Designing a minibinder for FlgN

The target is the flagellar biosynthesis protein FlgN from Bacillales.

Target sequence: MNEYILQIIEILRELIDEHRQLIEYGNAKTTAITANSVETISYISSKEKKSVQRVLELEQRRVFLIGKYMLDQKLTAHRSFKMEKLIQVVYHANEKQQLQAIWLEMSEVIKKLQDINEFNQQLTRMKLEYLHFTQDLLLGPVDEDVTYHRALQGNAYQRSGRFNMKM

Starting binder: MEEKEFKTEEEFEEWFEELEKLVEKAKENIDDDEKFLKVVKEIVELVKEYEDPDEDDGSGFLGFLRLFLKRL

Modelled complex:
């Protein structure tokens, strides 16, 4: 088996492991958001950051290995680091089959991580909307007798930072 | 920006050195969300110089970075 292909498979295994870790953090984050535990959300976010740094390192390694493989095989017209293109150009059946199998597994963990991240974003937005709705009930409707002040406050100053609450 | 074929190992390695610098910068700024996101956007642009922008399948830097950028 080609040395670059062996190392690409190893990097993909490590990427799968890091994505599974991120899925576990995502599931724990759902519980923490539901419980309104800011301290737990912050702790999980710190753990997520460490996994993201590792993923960045592994993706950098994958890009290097694919680039070197393409150059070594004289595939100079290739313009992609995509696994689907790599699988297409690899000519040994055993290498192609192993890359297909690990890429399928990687695709499954990517999809699962996407789903949990989108769910957590929706859950967070729902909790922010509830908080905003409660504030509107306490503050009441905007008073129309501030027409002069409305002209002076026509800019978007009050839009600062409130729409994308971060952990 | 037009995607380019790497003609030599030296050309690829020079491009890759720039990627290495940006990845290290992103790691150094992991705790500063604004700086981190700025560097991530620079990484995306550097990779787009190589990859076809119509072929985003979630499998490379572009796919992973989009997941991260959408996270709260």
């Amino acid at each position: 088996m080609n040395e670059y292909i062996l190392q690409i498979i190893e990097i993909l295994r490590e990427l799968i492991d890091e994505h599974r870790q991120l899925i576990e953090y995502g599931n724990a984050k759902t519980t923490a958001i539901t419980a309104n535990s800011v301290e737990t959300i912050s702790y999980i976010s710190s753990k997520e950051k460490k996994s993201v740094q590792r993923v960045l390192e592994l993706e950098q390694r994958r890009v290097f290995l694919i680039g070197k493989y393409m150059l070594d095989q004289k595939l100079t017209a290739h313009r992609s680091f995509k696994m689907e293109k790599l699988i297409q150009v690899v000519y040994h059946a055993n290498e192609k089959q192993q890359l297909q199998a690990i890429w399928l597994e990687m695709s499954e963990v990517i999809k699962k991580l996407q789903d949990i991240n989108e769910f957590n974003q929706q859950l967070t937005r729902m909790k922010l909307e509830y908080l905003h709705f409660t504030q509107d009930l306490l503050l009441g409707p905007v008073d129309e007798d501030v027409t002069y002040h409305r002209a002076l406050q026509g800019n978007a100053y009050q839009r600062s930072g409130r729409f994308n609450m971060k952990m | 920006m037009e995607e380019k074929e790497f003609k030599t190992e030296e050309e690829f390695e020079e491009w890759f050195e720039e990627l290495e610098k940006l990845v290290e910068k992103a790691k150094e700024n992991i705790d500063d969300d604004e700086k981190f996101l700025k560097v991530v956007k620079e990484i995306v642009e550097l990779v787009k110089e190589y990859e076809d922008p119509d072929e985003d399948d979630g499998s490379g830097f572009l796919g992973f970075l989009r997941l991260f950028l959408k996270r709260l």

All structures and binding effects described here are predicted by computation, and none has been measured.

1. Problem: In the starting binder, V23 touches target L56 and Q60, E51 hydrogen-bonds to the backbone of target F81, F64 rests on target H19, V52 and V55, and L67 meets target Q114. What do V23L, E51I, F64L and L67Y do together? Solution: Predicted affinity decreases sharply, so the starting binder remains the incumbent, the best design so far. No reliable pose emerges to explain why.

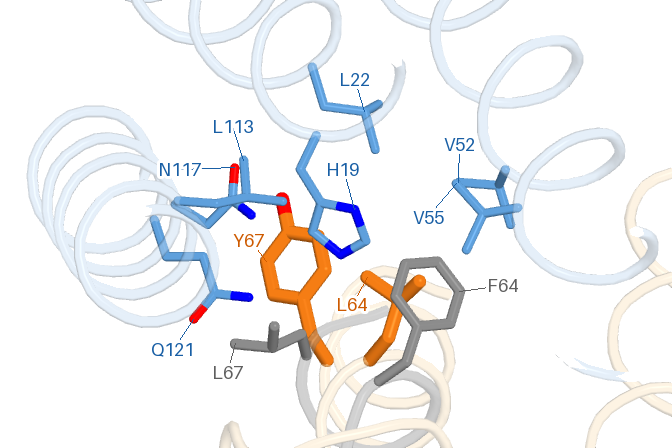
Binder F64L and L67Y near target H19, V52, V55 and N117, with old side chains gray, new ones orange and target residues blue. Each close-up shows one of several predicted models, with close polar atoms joined by dashes; a bond that most other predictions lack is treated as absent in the text.

2. Problem: This round tries F36T, E51M, S59A and L72R. The old residues touch target L56, F81, W103 and T124, respectively. How does it fare? Solution: The set is computed to be strongly unfavorable and is dropped. Binder T36 and R72 find no steady partner, and A59 meets target I110. Methionine keeps the F81 contact but lacks glutamate's hydrogen-bonding oxygens. The losses probably add up.

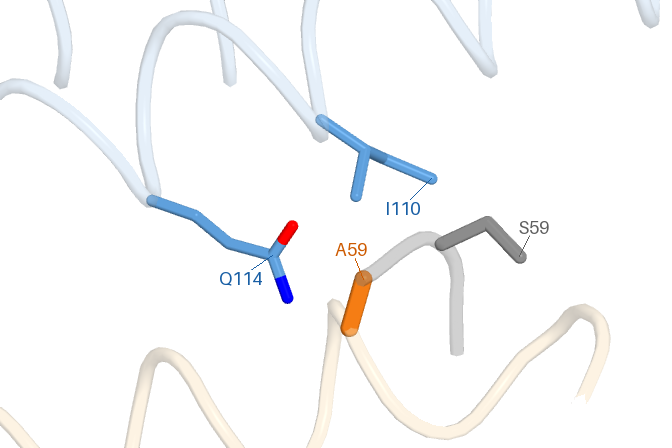
S59A near target I110 and Q114, with the old binder overlaid on the new pose.

3. Problem: Binder F16 covers target Q60, V63 and F64, Y50 touches target R79 and F81, E55's backbone bonds to target K82, and L72 meets target T124. What follows from F16L, Y50F, E55Q and L72A? Solution: Predicted affinity decreases, and the incumbent stays. The pose shifts, with position 16 losing target Q60 and position 50 losing R79. Leucine may cover this helix face less fully than a ring.

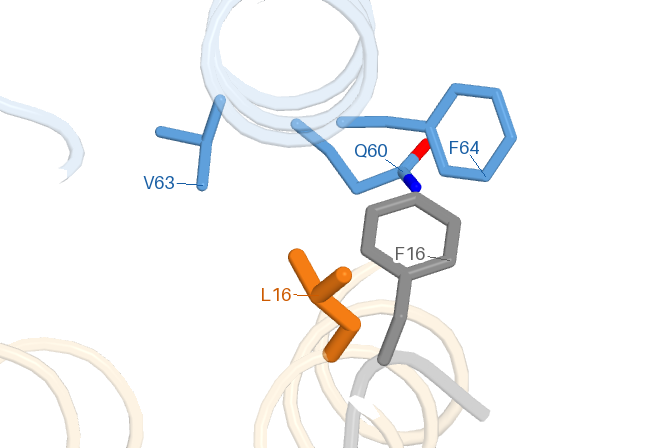
F16L beside target Q60, V63 and F64.

4. Problem: Binder F12 nestles among target F64, G67, K68, L71 and F81. F6 grazes the last two, D31 pairs with target K49, and L72 touches target T124. What about F6D, F12I, D31R and L72S? Solution: They are computed to be unfavorable and are discarded. Binder I12 retains only target L71, while D33 takes over the K49 salt bridge. Target G67 has no side chain, likely leaving a hollow that phenylalanine fills better.

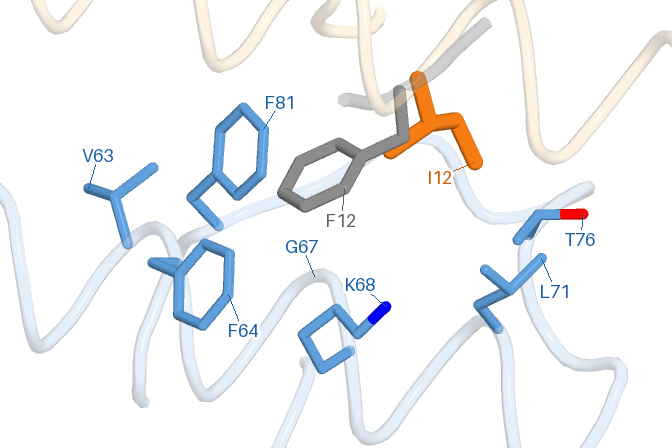
F12I among target F64, G67, K68, L71 and F81.

5. Problem: Next come E5S, F12Y, E55F and D56E. Binder E5 touches target A77, F12 occupies the G67 patch, and E55 and D56 lie by target K82. What happens? Solution: Predicted affinity decreases steeply, ruling them out. In a shifted pose, binder Y12 hydrogen-bonds to the backbone of target V63 and F64 but leaves K68, and F55 moves to target I110. The added hydroxyl may disturb the ring's fit.

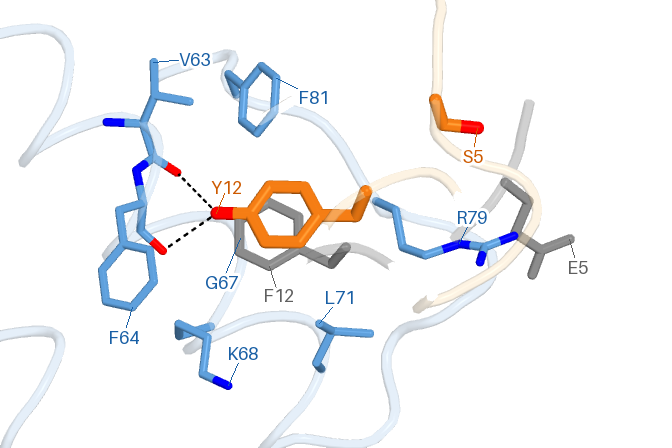
F12Y and E5S with target V63, F64, G67, R79 and F81.

6. Problem: Binder E5 touches target A77, E13 pairs with target K68, and L19 meets target V63. R71 forms a salt bridge with target E48, close to the positive K29. What is the effect of E5D, E13S, L19T and R71L? Solution: The combination is computed to be highly unfavorable and is not kept. Both salt bridges vanish, and binder T19 only brushes target Q60. Removing the repulsion with K29 apparently cannot offset this.

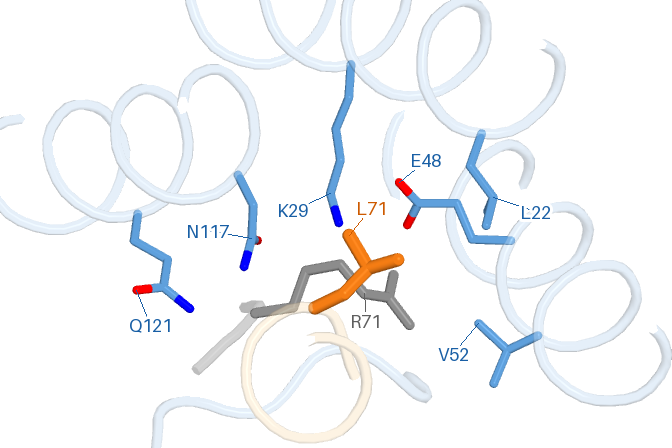
R71L near target K29, E48 and N117.

7. Problem: Binder F12 sits over target G67, D31 pairs with target K49, E55 bonds to target K82, and F61 lies on target E59, Q60 and V63. How do F12I, D31E, E55A and F61Y fare? Solution: A large decrease in predicted affinity leaves the incumbent in place. Binder Y61 bonds to the backbone of target L56, but I12 again loses most of its patch and E31 and A55 scarcely reach their partners, which likely outweighs that bond.

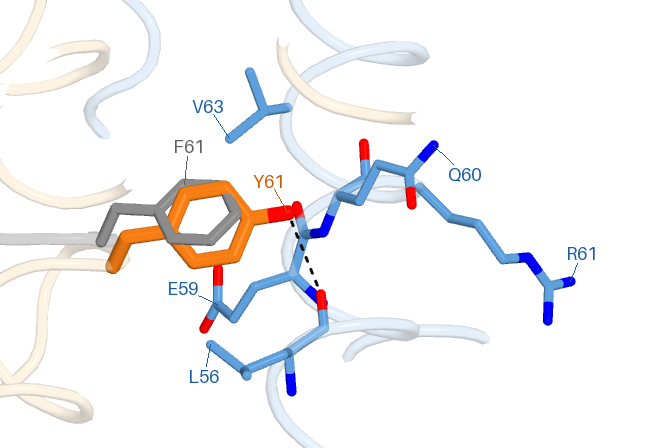
F61Y beside target L56, E59 and V63.

8. Problem: Consider E13S, V23E, E51Y and R71Q. The old residues engage target K68, the L56/Q60 surface, F81 and E48, respectively. What results? Solution: The round is computed to be very unfavorable and is set aside. The pose shifts and binder Q71 hydrogen-bonds to target K29 and N117, but S13 loses its salt bridge and E23 puts a charge against target L56, both plausible costs.

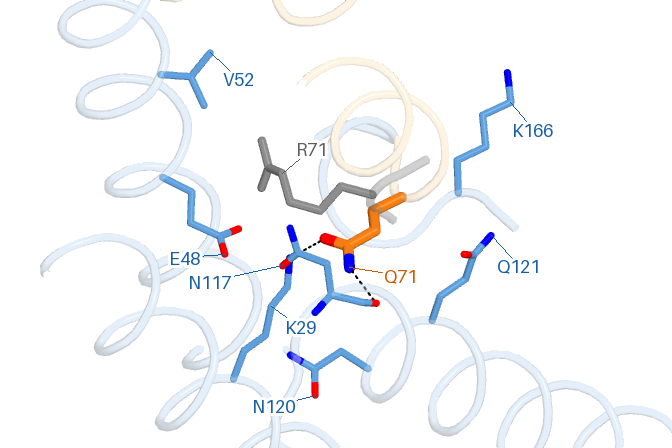
R71Q among target K29, E48, N117 and Q121.

9. Problem: Binder K4 has no steady partner, Y50 touches target R79 and F81, E55 bonds to target K82, and F68 meets target V52. What do K4G, Y50F, E55S and F68S change? Solution: Predicted affinity is about level, and the incumbent is retained. Binder F50 and S68 keep the same partners, while G4 gains a backbone bond to target R79 as the K82 bond fades. Neither the hydroxyl at 50 nor the ring at 68 seems essential.

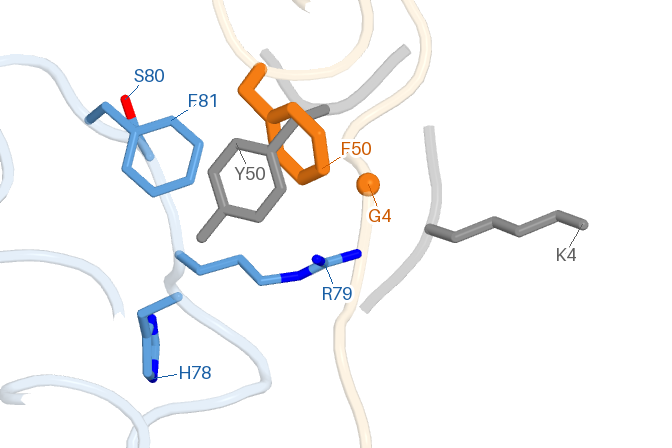
Y50F and K4G along target H78, R79, S80 and F81.

10. Problem: Binder E3 is free, W15 spans target V63 and F81, V23 meets target L56 and Q60, and F61 covers target E59, Q60 and V63. What comes of E3H, W15I, V23Y and F61Y? Solution: Predicted affinity decreases greatly, so none is adopted. The binder shifts, with I15 keeping only target F81 and Y61 only E59. Isoleucine is probably too small to span tryptophan's two partners.

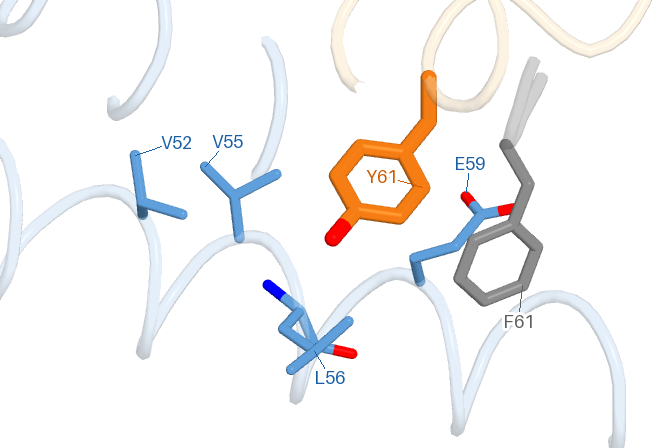
F61Y near target L56 and E59, with the old binder superimposed on the new pose.

11. Problem: With binder E3 free, L19 on target V63, E51 bonded to target F81 and L67 on target Q114, what do E3F, L19F, E51M and L67A bring? Solution: They are computed to be roughly neutral and are not carried forward. In a shifted pose, binder F3 reaches target K82 and F19 covers target E59 and Q60, perhaps balancing lost contacts. E51M appears here too, so it need not explain round 2.

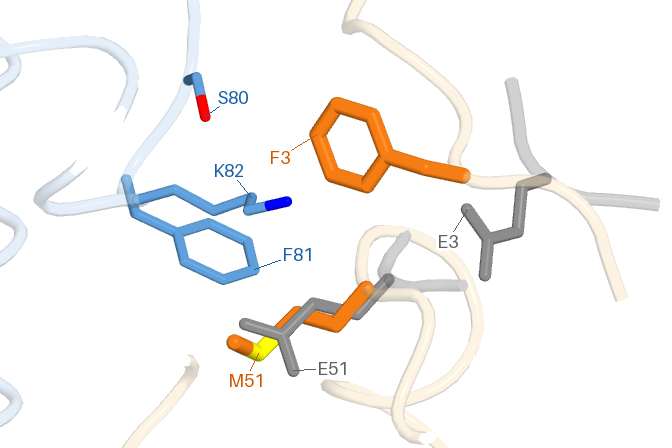
E51M and E3F beside target S80, F81 and K82, with the old binder laid over the new pose.

12. Problem: Binder E9 pairs with target K68 and touches L71, L19 meets target V63, E3 is free, and D56 grazes target K82. How do E3Q, E9L, L19M and D56N compare? Solution: Predicted affinity decreases, and they are rejected. Binder L9 loses contact, the pose moves, and E13 also lets go of target K68. That lysine seems to favor acidic partners.

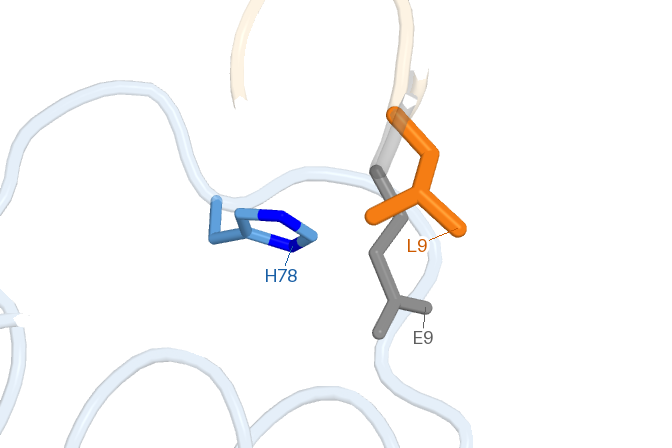
E9L and target H78, with the old binder overlaid on the new pose.

13. Problem: Binder P53 is free, L67 touches target Q114, R71 lies between target E48 and K29, and L72 meets target T124. What do P53L, L67E, R71Q and L72M do? Solution: Predicted affinity increases, and all four enter the new incumbent. Binder E67 hydrogen-bonds to target N117 and Q71 to target K29, while L53 and M72 make no steady contact. Polar partners without charge repulsion plausibly suit this patch, although R71Q did not rescue round 8.

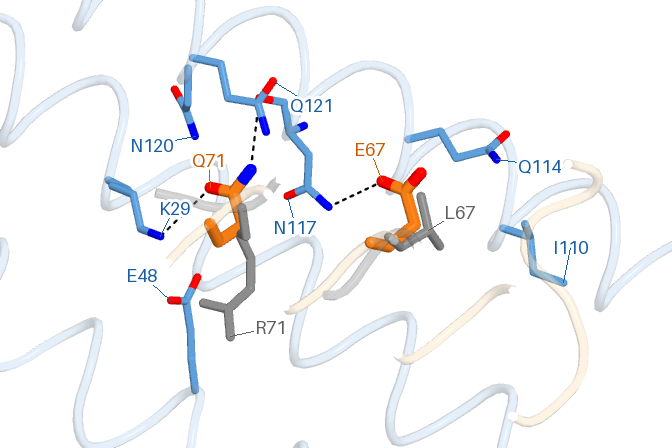
R71Q and L67E with target K29, E48, Q114 and N117.

14. Problem: Binder E9 and K27 form salt bridges with target K68 and E57, while K4 grazes target R79 and G58 grazes target I110 and Q114. What about K4E, E9M, K27L and G58L? Solution: The set is computed to be strongly unfavorable, and round 13's design stands. Binder M9 and L27 still touch the target, but their nonpolar packing apparently cannot replace the charge pairs. Losing glycine may also strain the loop.

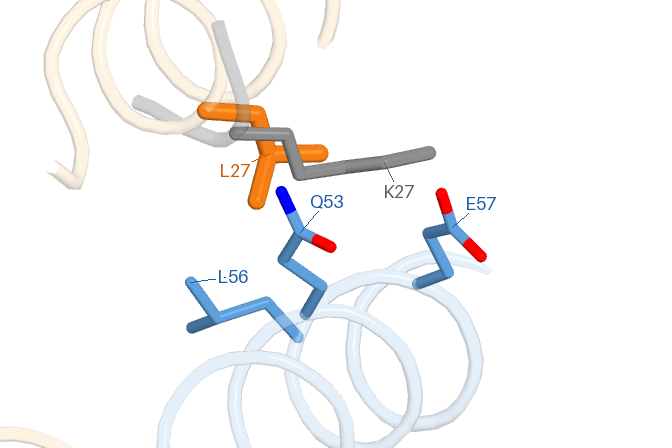
K27L beside target Q53, L56 and E57.

15. Problem: Binder F64 fills a pocket of target H19, L22, V52 and V55. E20 touches target Q60, Y50 target R79, and G58 lightly meets target I110 and Q114. What follows from E20I, Y50R, G58K and F64H? Solution: Predicted affinity decreases sharply, and the mutations are dropped. Binder H64 loses target L22 and V52, and R50 disengages. Smaller, polar histidine likely suits this largely hydrophobic pocket poorly.

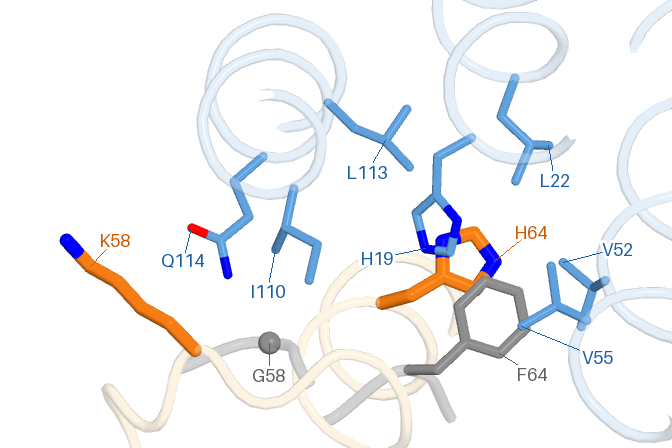
F64H and G58K near target H19, L22, V52, V55 and I110.

16. Problem: Binder K4 brushes target R79, F6 touches target F81, K27 engages target Q53 and E57, and F36 grazes target L56. How do K4R, F6T, K27L and F36Y fare? Solution: They are computed to be unfavorable, leaving the incumbent unchanged. Binder T6 disengages, L27 again forfeits the salt bridge, and F64 slips off target L22 and V52 as the pose shifts. Any of these could contribute.

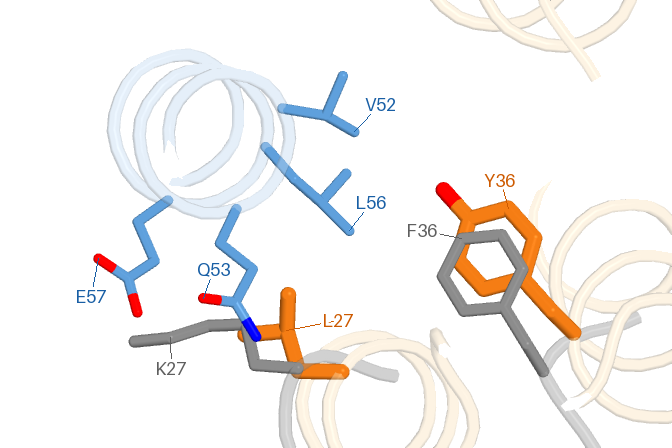
K27L and F36Y along target V52, Q53, L56 and E57.

17. Problem: Binder V40 is free, E55 sits near the like-charged target E84, F61 covers target L56, E59, Q60 and V63, and F68 meets target V52. What results from V40L, E55D, F61L and F68Y? Solution: The round is computed to be favorable and becomes the incumbent. Binder L40 reaches target L56, L61 packs on target L56 and E59, D55 makes a backbone bond to target K82, and Y68 keeps V52. Fuller packing around L56 and less repulsion may outweigh the salt bridges lost by binder K27 and D31.

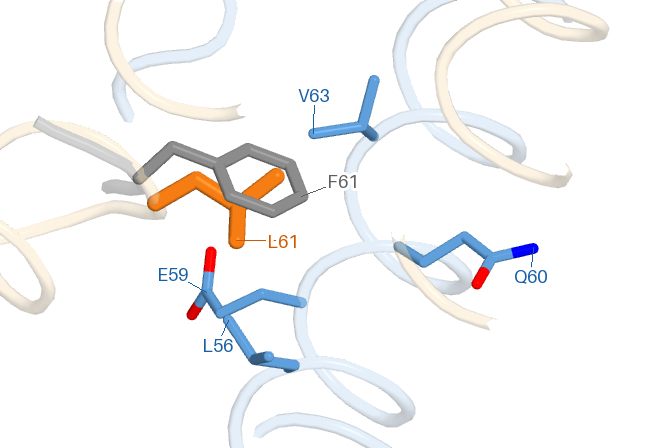
F61L beside target L56, E59, Q60 and V63.

18. Problem: Binder E9 pairs with target K68, F12 and F64 occupy the target's G67 patch and V55 pocket, and E67 touches target Q114. What do E9A, F12W, F64L and E67F do? Solution: Predicted affinity decreases, so they are discarded. The pose shifts, binder A9 loses the salt bridge, W12 leaves target K68, L71 and F81, and L64 keeps only target L22 and V55. Phenylalanine seems the better fit at both sites.

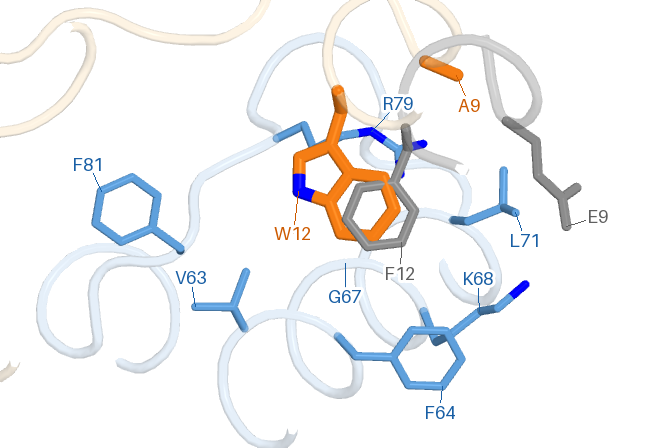
F12W and E9A near target F64, G67, K68, L71 and F81.

19. Problem: Binder F12 lies over target G67, W15 spans target V63 and F81, E51 skims target S80 to K82, and L65 touches target L56. What is the effect of F12Q, W15L, E51A and L65M? Solution: They are computed to be highly unfavorable and are not kept. Binder M65 preserves its contact, but Q12 retains only target G67 and L71, and L15 only F81. Removing both rings probably leaves this hydrophobic surface poorly covered.

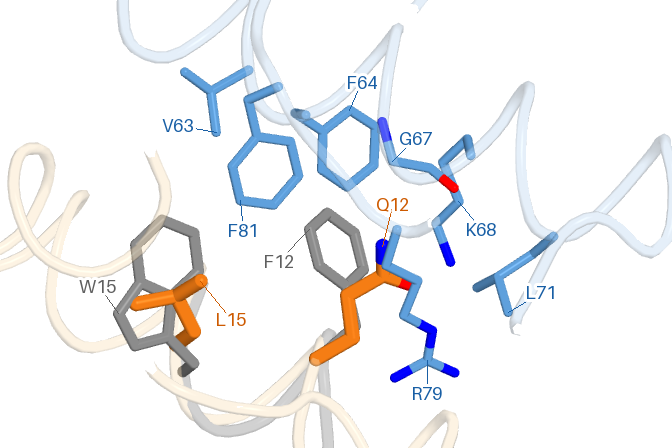
F12Q and W15L with target V63, G67, L71 and F81.

The best design is round 17's, with predicted affinity far above the start. It carries V40L, P53L, E55D, F61L, L67E, F68Y, R71Q and L72M.

Final binder: MEEKEFKTEEEFEEWFEELEKLVEKAKENIDDDEKFLKVLKEIVELVKEYEDLDDDDGSGLLGFLREYLKQM

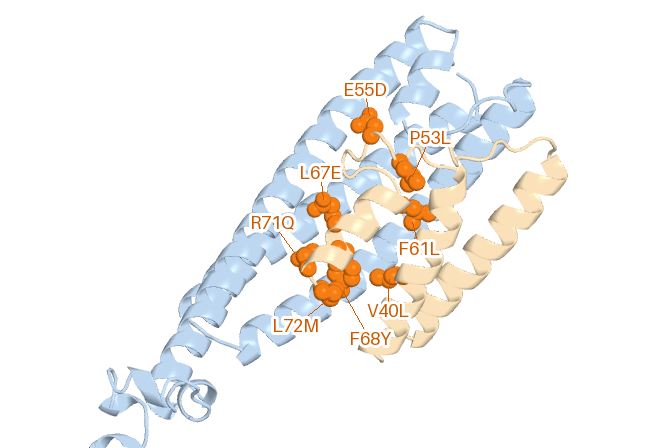
The final complex, with the target pale blue, the binder pale orange and side chains that differ from the start as orange spheres.

Because mutations always came in groups, individual preferences are inferred. The predictions favor aromatic anchors: binder F12, W15 and F16 on the target surface around V63, F64, G67 and F81, and binder F64 in the pocket of target H19, L22, V52 and V55. They also favor aliphatic binder residues at 23, 40, 61 and 65 around target L56, acidic ones at 9 and 13 facing target K68, and polar ones at 67 and 71 near target Q114, N117 and Q121. Binder position 68 appears tolerant. They disfavor replacing either phenylalanine at 12 or 64, shrinking W15 or F16, putting tyrosine at 61 or leucine at 27, and removing the acids that pair with target K68.